# What makes an antibody Fv a better predicted binder of a CopZ family metallochaperone?

The target is a CopZ family metallochaperone from Lamprocystis.

Target sequence (possibly one domain of the protein): MSIELKVTGMTCQHCARAVSRALASVPGVEGAAVKLETGMALIEGQVPAEPLIRAVVDAGYQAELFVPD

Starting antibody Fv, heavy chain (HC) and light chain (LC), each numbered sequentially from its first residue: VH: QVQLVQSGAEVKKPGASVKVSCKASGYTFSEYGISWVRQAPGQGIEWMGWIISEEGETNYAQKVQGRVTMTTDRSTSTAYMDLRSLRSDDTAVYYCARNLFFYFDNDDITATIDVWGQGTTVTVSS VL: DVVMTQSPLSLPVTLGQPASISCRSSQSLVLGETLTFLNWFQQRPGQSPRRLIYKMSYRSSGVPDRFSGSGSGTDFTLKISRVEAEDVGFYYCMQNVQGELTFGGGTKVEIK

Structure prediction before any mutation:
């Protein structure tokens, strides 16, 4: 299953890579895509949103669950 | 459930082309990629390339660069692999597999391949 | 070019006993500090491959817990704690950290 997060606080490619690595390290994450321009992260895997958000926060950024229209 | 269903077996002569289809179901086709791999009789697995389903962007293995074209049809959730100028050493079972990416802003990196099609046997003989 | 070397090429096993398959890479597969994109696939006779393990040590959904993956930056192991008849087939490791995807040469597991 996939989850989308809105990530704020990313200002450069280094930030986007850091967030992507933080998300990829969460147990159960099979893939993660982070777009600096939109602030969107797409996570594939059977993983609750809470540990994903925590991983982003621990990396020094902000995240919230995004629910598509 | 995620499924990839491939077209049937092909017998071809050297110099011909083959086009293998891979119809996806059970997921949003445009959000993922498709990798193509092959397995010659009694041999290991060789990656041929991937395509991003939404954008049609491709990355081909060096060994088949110039002879392979990968495409998608988003309206039918189907990926295609067209291999030209066939040789006897192209005899193999060809598989499609769902490609999960690991993205940075400018880079698409394969994170894994998870679900495989049933395989399509291509025999190239004179 | 990353070369993936598997050993043994053939592994005869006894039902109910453990089995271990080794995979070595010519380059480190670690991204950052701890993230390792190393996969294991099982191909039963006459079937397509299926993924067993991703990120070196995580089991795919539906994979029995008798399968486990472990390793370091260049040395990786797939273990089957108690081999069952359905475990016969070929096993492949795959890396995807550098350039093209590359697979190990495979290990044939068969019952003695």
């Amino acid at each position: 299953m996939s989850i989308e997060l809105k990530v704020t606080g990313m200002t450069c490619q280094h930030c986007a890579r850091a967030v992507s690595r933080a998300l990829a390290s969460v147990p159960g994450v099979e893939g993660a895509a982070v777009k600096l321009e939109t602030g969107m992260a797409l996570i594939e895997g059977q993983v609750p949103a809470e540990p994903l958000i925590r991983a982003v926060v621990d990396a020094g950024y902000q995240a919230e669950l995004f629910v598509p229209d | 459930q995620v499924q990839l269903v491939q077209s049937g077996a092909e017998v071809k002569k050297p110099g011909a082309s083959v086009k293998v289809s891979c119809k996806a179901s059970g997921y949003t086709f445009s959000e993922y990629g498709i990798s193509w791999v092959r397995q010659a009789p009694g041999q290991g697995i060789e990656w041929m390339g991937w395509i991003i389903s939404e954008e049609g962007e491709t990355n081909y293995a060096q060994k088949v660069q110039g002879r392979v074209t990968m495409t998608t049809d988003r309206s039918t959730s189907t990926a295609y692999m067209d291999l030209r100028s066939l040789r006897s050493d192209d005899t193999a079972v060809y598989y499609c597999a769902r490609n999960l990416f690991f993205y940075f802003d400018n880079d698409d990196i394969t994170a894994t391949i998870d679900v495989w099609g049933q395989g399509t046997t291509v025999t190239v003989s004179s | 070019d990353v070369v993936m070397t598997q050993s043994p090429l053939s592994l005869p096993v006894t039902l109910g006993q453990p089995a271990s398959i080794s995979c070595r890479s010519s380059q480190s597969l670690v991204l950052g500090e701890t993230l390792t994109f190393l996969n294991w696939f099982q191909q039963r006779p006459g079937q397509s491959p299926r993924r067993l393990i991703y990120k070196m040590s995580y089991r795919s959904s539906g994979v029995p817990d008798r399968f486990s993956g472990s390793g370091s930056g260049t040395d990786f192991t797939l273990k089957i704690s108690r081999v069952e008849a359905e475990d016969v087939g070929f096993y492949y490791c795959m890396q995807n950290v550098q350039g093209e995807l590359t697979f190990g040469g495979g290990t044939k597991v068969e019952i003695k």

Everything below, structures and outcomes alike, is a structure prediction model's opinion of the interface; nothing was measured at the bench.

## 1. LC L35Y

The first mutant carried one substitution, L35Y, in CDR-L1 of the LC. In the starting design, L35 rested against A24 of the target, a small nonpolar residue on a helix.

The mutant was a poorer predicted binder, so the starting design remained the baseline. The model did not settle on a position for Y35. A likely reason is that tyrosine, bulkier than leucine and carrying a polar hydroxyl, was a poor match for the small alanine.

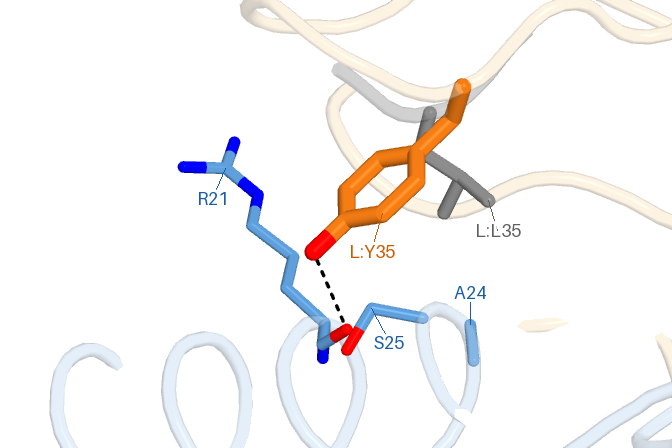
LC L35Y with target residues R21, A24 and S25; the old side chain is gray, the new one orange and the target blue. Each close-up shows one of several predicted models, with close polar atoms joined by dashes; the discussion ignores those that don't recur across predictions.

## 2. HC Y103E

This substitution was in CDR-H3 of the HC. Y103 paired backbone to backbone with A32 on a target strand, while its side chain lay against A33.

The predicted binding was essentially level with the baseline, which stayed in place. E103 kept both contacts, and its backbone also hydrogen-bonded to S20. Nearby, HC F102 now touched E30 and HC D105 formed a salt bridge with R17. The pairing with A32 runs through the backbone, which probably explains why it survived such a large change of side chain.

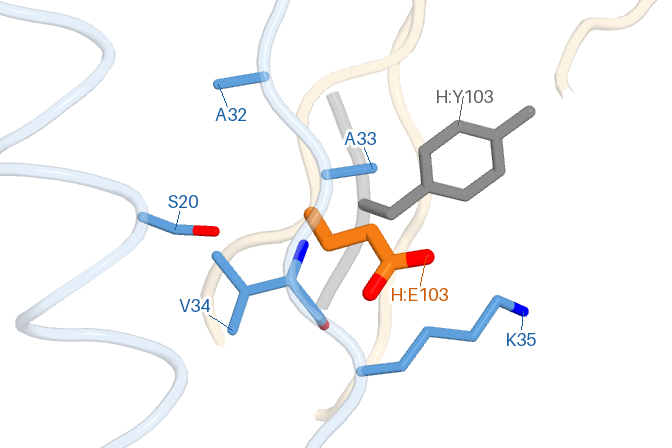
HC Y103E with target residues S20, A32, A33, V34 and K35.

## 3. LC L35R

Here L35 of the LC, still resting against the target's A24 in the baseline, was replaced by arginine.

This mutant is expected to be a weaker binder, and the baseline was unchanged. R35 had no well-defined position in the model. Arginine is long and charged, and A24 offers nothing to pair with that charge, so the loss of a nonpolar contact is the probable cause.

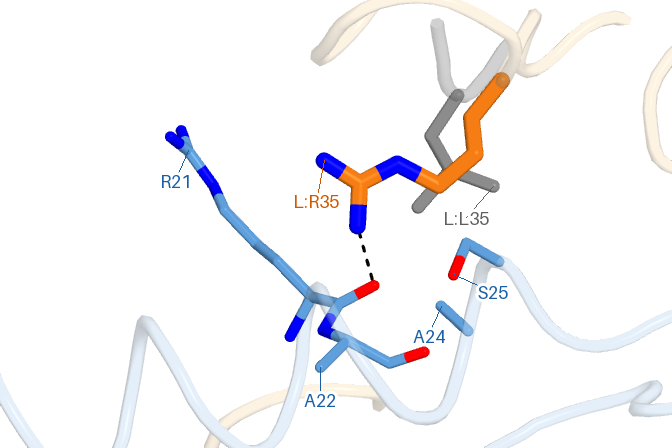
LC L35R with target residues R21, A22, A24 and S25.

## 4. LC G32N

G32 also sits in CDR-L1 of the LC. It came near R21 of the target but made only marginal contact.

No real change was predicted, and the baseline stood. N32 was just as marginal at R21 as the glycine had been. The one new contact was elsewhere, where HC Y32 touched L42. Since neither residue engaged the target to any extent, a flat result is unsurprising.

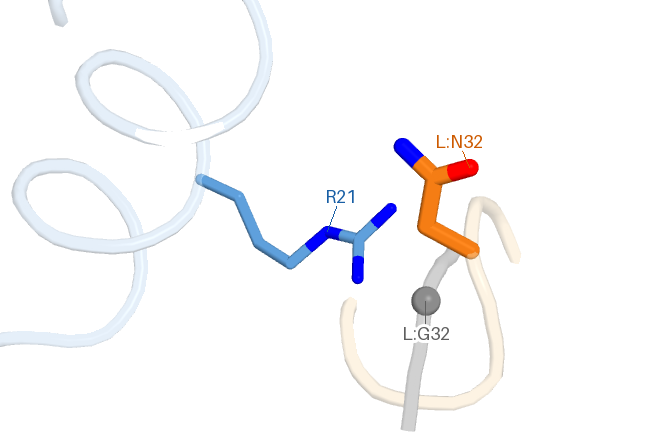
LC G32N with target residue R21.

## 5. LC K55Y

K55 is in CDR-L2 of the LC. Its side chain hydrogen-bonded to the backbone of three target residues, A24, V26 and V29, around the loop that follows the helix. The substitution put tyrosine there.

The mutant was a poorer predicted binder and was not carried forward. The model gave Y55 no reliable position, and the lysine's hydrogen bonds were gone. Their loss is the likeliest explanation.

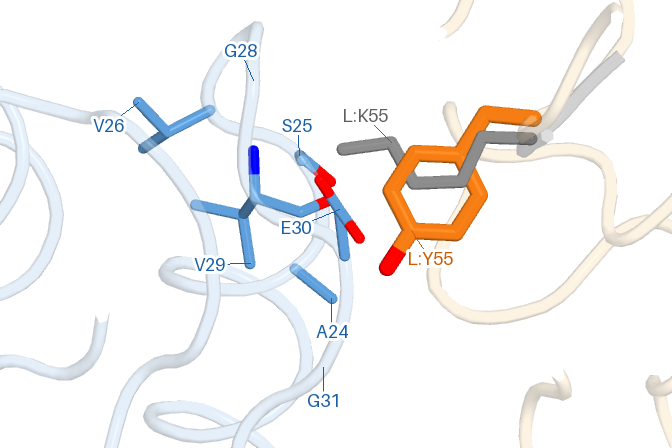
LC K55Y, laid onto the earlier design's pose, with target residues A24, S25, V26, G28, V29, E30 and G31.

## 6. HC D114Y and LC L35F

Two substitutions were made together. HC D114, in CDR-H3, placed a negative charge close to the target's E30, also negative. LC L35 was the residue against A24, this time replaced by phenylalanine.

The pair came out about even with the baseline, which was kept. Neither Y114 nor F35 was placed with confidence. Removing the like charge near E30 might have been expected to help, but any such benefit could have been offset by the change at L35. The two effects cannot be separated here.

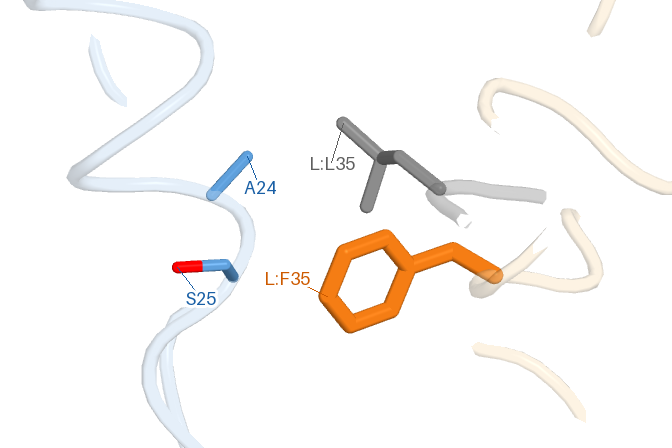
LC L35F with target residues A24 and S25.

## 7. HC E31R and LC Y54F

HC E31, in CDR-H1, made only slight contact with S2 of the target. LC Y54, a framework residue, hydrogen-bonded through its side chain to the backbone of G28 and lay against E30. This mutant changed both.

It was a better predicted binder, and with both substitutions it became the new baseline. R31 formed a salt bridge with E4 and also touched L42. F54 gave up the hydrogen bond but rested against G28 and E30. Elsewhere in the HC, Y32 reached L42, F102 reached E30, and the backbone of Y103 hydrogen-bonded to S20. Swapping a negative for a positive charge near E4 is a plausible contributor, though the pair was never split.

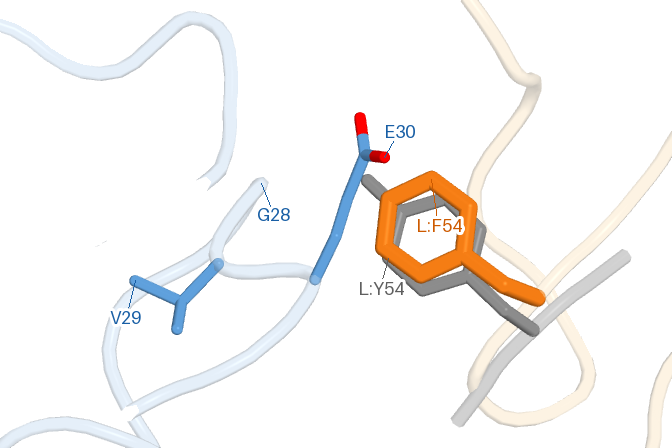
LC Y54F with target residues G28, V29 and E30.

## 8. HC R98V and HC L100F

Both substitutions were in CDR-H3. In the baseline, R98 made a salt bridge with the target's E44, and L100 lay against E30 and E44.

The double mutant is expected to be a weaker binder, so the baseline did not move. V98 touched nothing on the target consistently, while F100 kept the leucine's two neighbors. The backbone pairing of HC F101 with A32 also disappeared, as did the like-charge approach of HC D114 to E44. Valine cannot replace arginine's charge opposite E44, which fits the result, but the contribution of L100F is unknown.

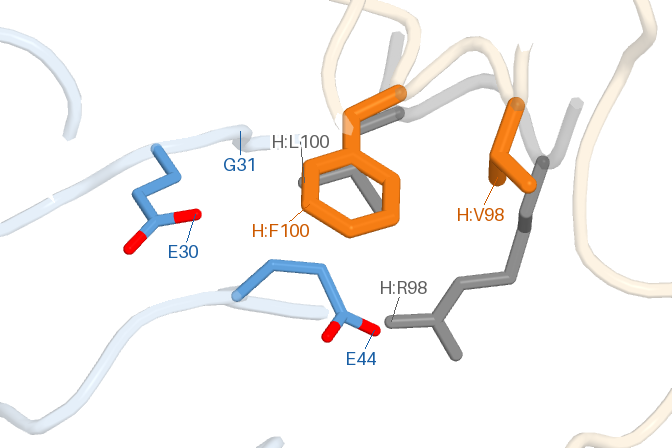
HC R98V and L100F with target residues E30, G31 and E44.

## 9. HC F101Y and HC N106D

F101 paired backbone to backbone with A32 of the target. N106, further along CDR-H3, made only passing contact with Q13 and R17. The mutant carried both substitutions.

Its predicted binding matched the baseline's, which was retained. Y101 kept the backbone pairing and added contact with A33. D106 made no lasting contact, so its negative charge did not turn into a salt bridge with R17. The contacts do not show why the extra touch at A33 brought no gain.

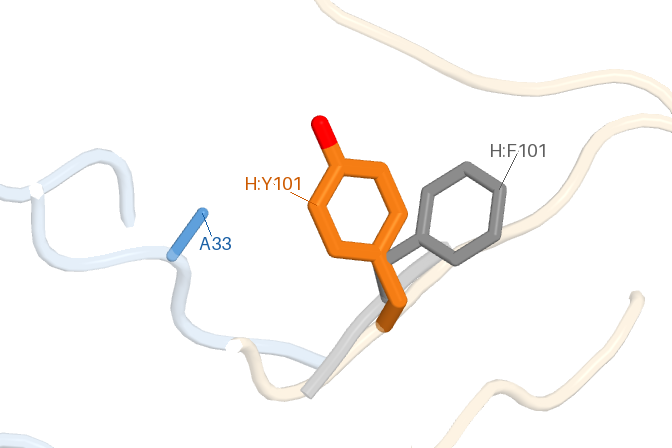
HC F101Y with target residue A33.

## 10. HC Y103D and LC L31Y

HC Y103 now had backbone hydrogen bonds to S20 and A32, with its side chain against A33. LC L31, in CDR-L1, had no stable contact with the target. Both were replaced.

This was a far better predicted binder, and both substitutions passed into the new baseline. D103 kept every contact of the tyrosine. Y31 lay against R21, and its neighbor LC T34 hydrogen-bonded to S25. HC Y32 lost its contact with L42, and HC D114 no longer sat near E44. Tyrosine's aromatic ring suits packing against arginine, so L31Y may account for much of the gain, but the pair does not prove it.

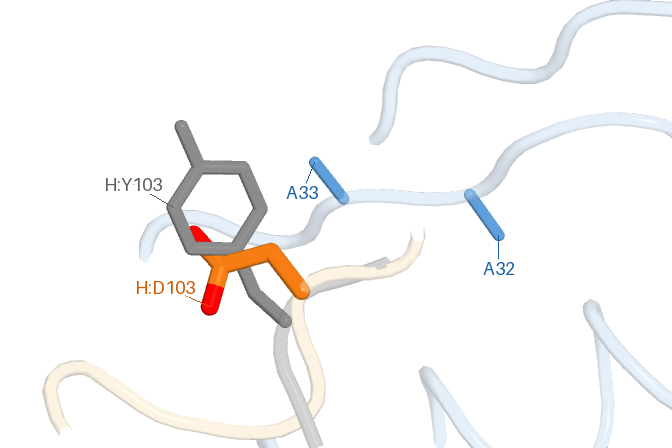
HC Y103D with target residues A32 and A33.

## 11. HC E54F and LC Y31F

HC E54, in CDR-H2, had no stable contact with the target. LC Y31 lay against R21. Phenylalanine replaced both.

The mutant was a poorer predicted binder, and the baseline held. F54 still found no partner, and F31 made only slight contact with R21. The weakened contact at R21 fits the result and suggests that the tyrosine's hydroxyl was useful, although E54F may have played a part.

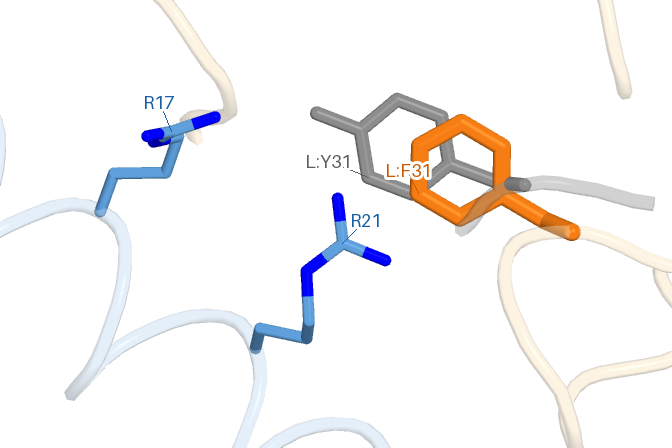
LC Y31F with target residues R17 and R21.

## 12. LC L35I

L35 of the LC still rested against the target's A24. This single substitution exchanged leucine for isoleucine, a nonpolar side chain of the same size.

The result was a better predicted binder and a new baseline. I35 touched S25 as well as A24, and HC D108 gained a salt bridge with R17. The likely reason is that isoleucine stayed compact and nonpolar while covering slightly more of the helix end.

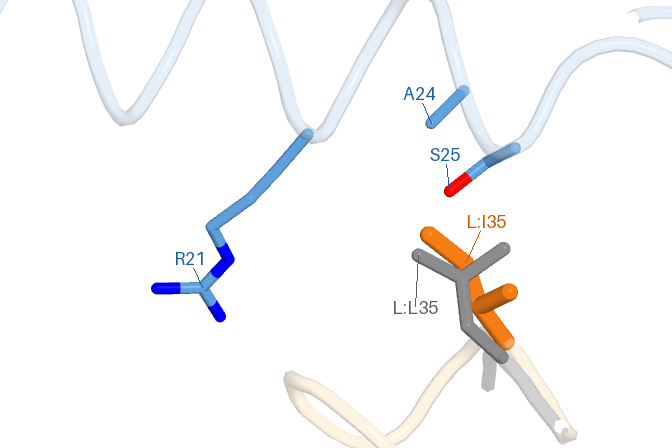
LC L35I with target residues R21, A24 and S25.

## 13. HC F104N

F104, in CDR-H3, lay against S20, R21 and A24 on the target helix. Asparagine took its place.

The mutant is expected to be a much weaker binder, and it was dropped. N104 touched only R17. Two salt bridges appeared, HC E54 with K35 and HC R98 with E44, while HC F102 lost V29 and LC Y31 lost a hydrogen bond to R17. The new salt bridges evidently did not compensate, probably because a small polar side chain cannot replace the broad nonpolar surface of phenylalanine.

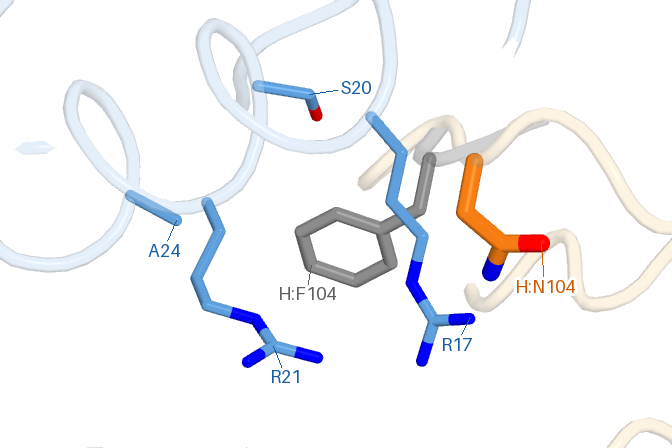
HC F104N with target residues R17, S20, R21 and A24.

## 14. HC D103V

D103 held backbone hydrogen bonds to S20 and A32, and its side chain lay against A33. The substitution was valine.

This was a better predicted binder and became the baseline. V103 kept all three contacts, and HC E54 formed a salt bridge with K35. Valine is nonpolar and so probably sits more comfortably than a charged aspartate against A33.

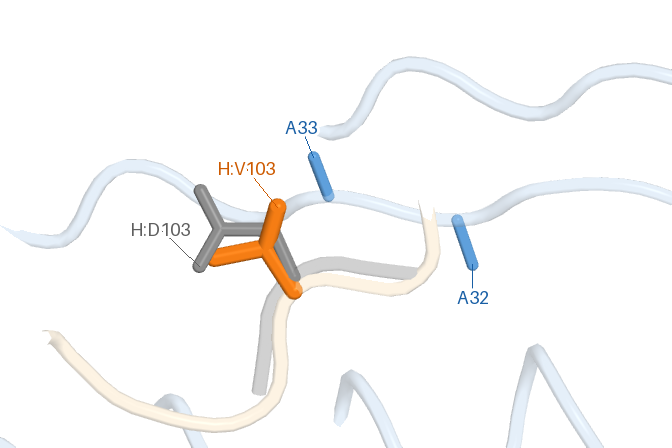
HC D103V with target residues A32 and A33.

## 15. HC D105G

By this point D105, in CDR-H3, made only minor contact with Q13 and R17. Glycine removed its side chain altogether.

The prediction barely shifted, and the baseline stayed. G105 had no lasting contact, and the salt bridge between HC E54 and K35 was lost. With so little contact at D105 to begin with, there was probably little to lose.

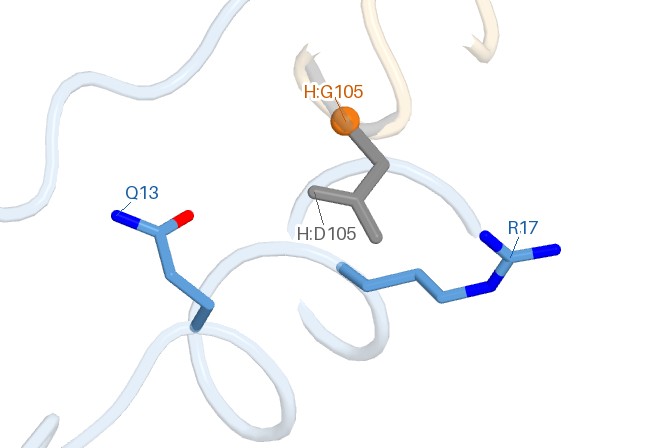
HC D105G with target residues Q13 and R17.

## The best design

The best design was the mutant from trial 14. It carried E31R and Y103V in the HC, and L31Y, L35I and Y54F in the LC. It was a far better predicted binder than the starting design.

Final sequence: VH: QVQLVQSGAEVKKPGASVKVSCKASGYTFSRYGISWVRQAPGQGIEWMGWIISEEGETNYAQKVQGRVTMTTDRSTSTAYMDLRSLRSDDTAVYYCARNLFFVFDNDDITATIDVWGQGTTVTVSS VL: DVVMTQSPLSLPVTLGQPASISCRSSQSLVYGETITFLNWFQQRPGQSPRRLIFKMSYRSSGVPDRFSGSGSGTDFTLKISRVEAEDVGFYYCMQNVQGELTFGGGTKVEIK

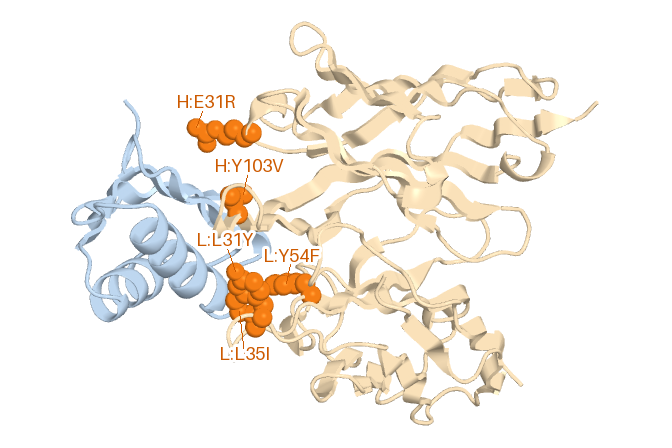
The whole final complex, with the target in pale blue, the binder in pale orange and the side chains that differ from the start as orange spheres.

## What this target wants from a binder

The predictions favor a nonpolar CDR-H3 lying across the target's helix and strand. HC F104 should stay large and aromatic against S20, R21 and A24; asparagine there was costly. At HC 103 the backbone does the pairing with A32, so several side chains were tolerated, with valine the best supported against A33.

In the LC, position 35 favors a compact nonpolar residue facing A24 and S25. Isoleucine did best, tyrosine and arginine did worse, and phenylalanine was tested only alongside another change. K55 is best kept for its hydrogen bonds to the loop backbone. Tyrosine at position 31 looks valuable against R21, though it was only ever tested in pairs.

Charge matters at the acidic residues. The predictions favor a positive side chain facing E4, as with HC R31, and probably keeping HC R98 near E44, but both rest on paired changes. LC R51 formed a salt bridge with E30 and was never varied, so its importance is untested. The changes to avoid are those that lose nonpolar cover over the helix or the lysine's hold on the loop.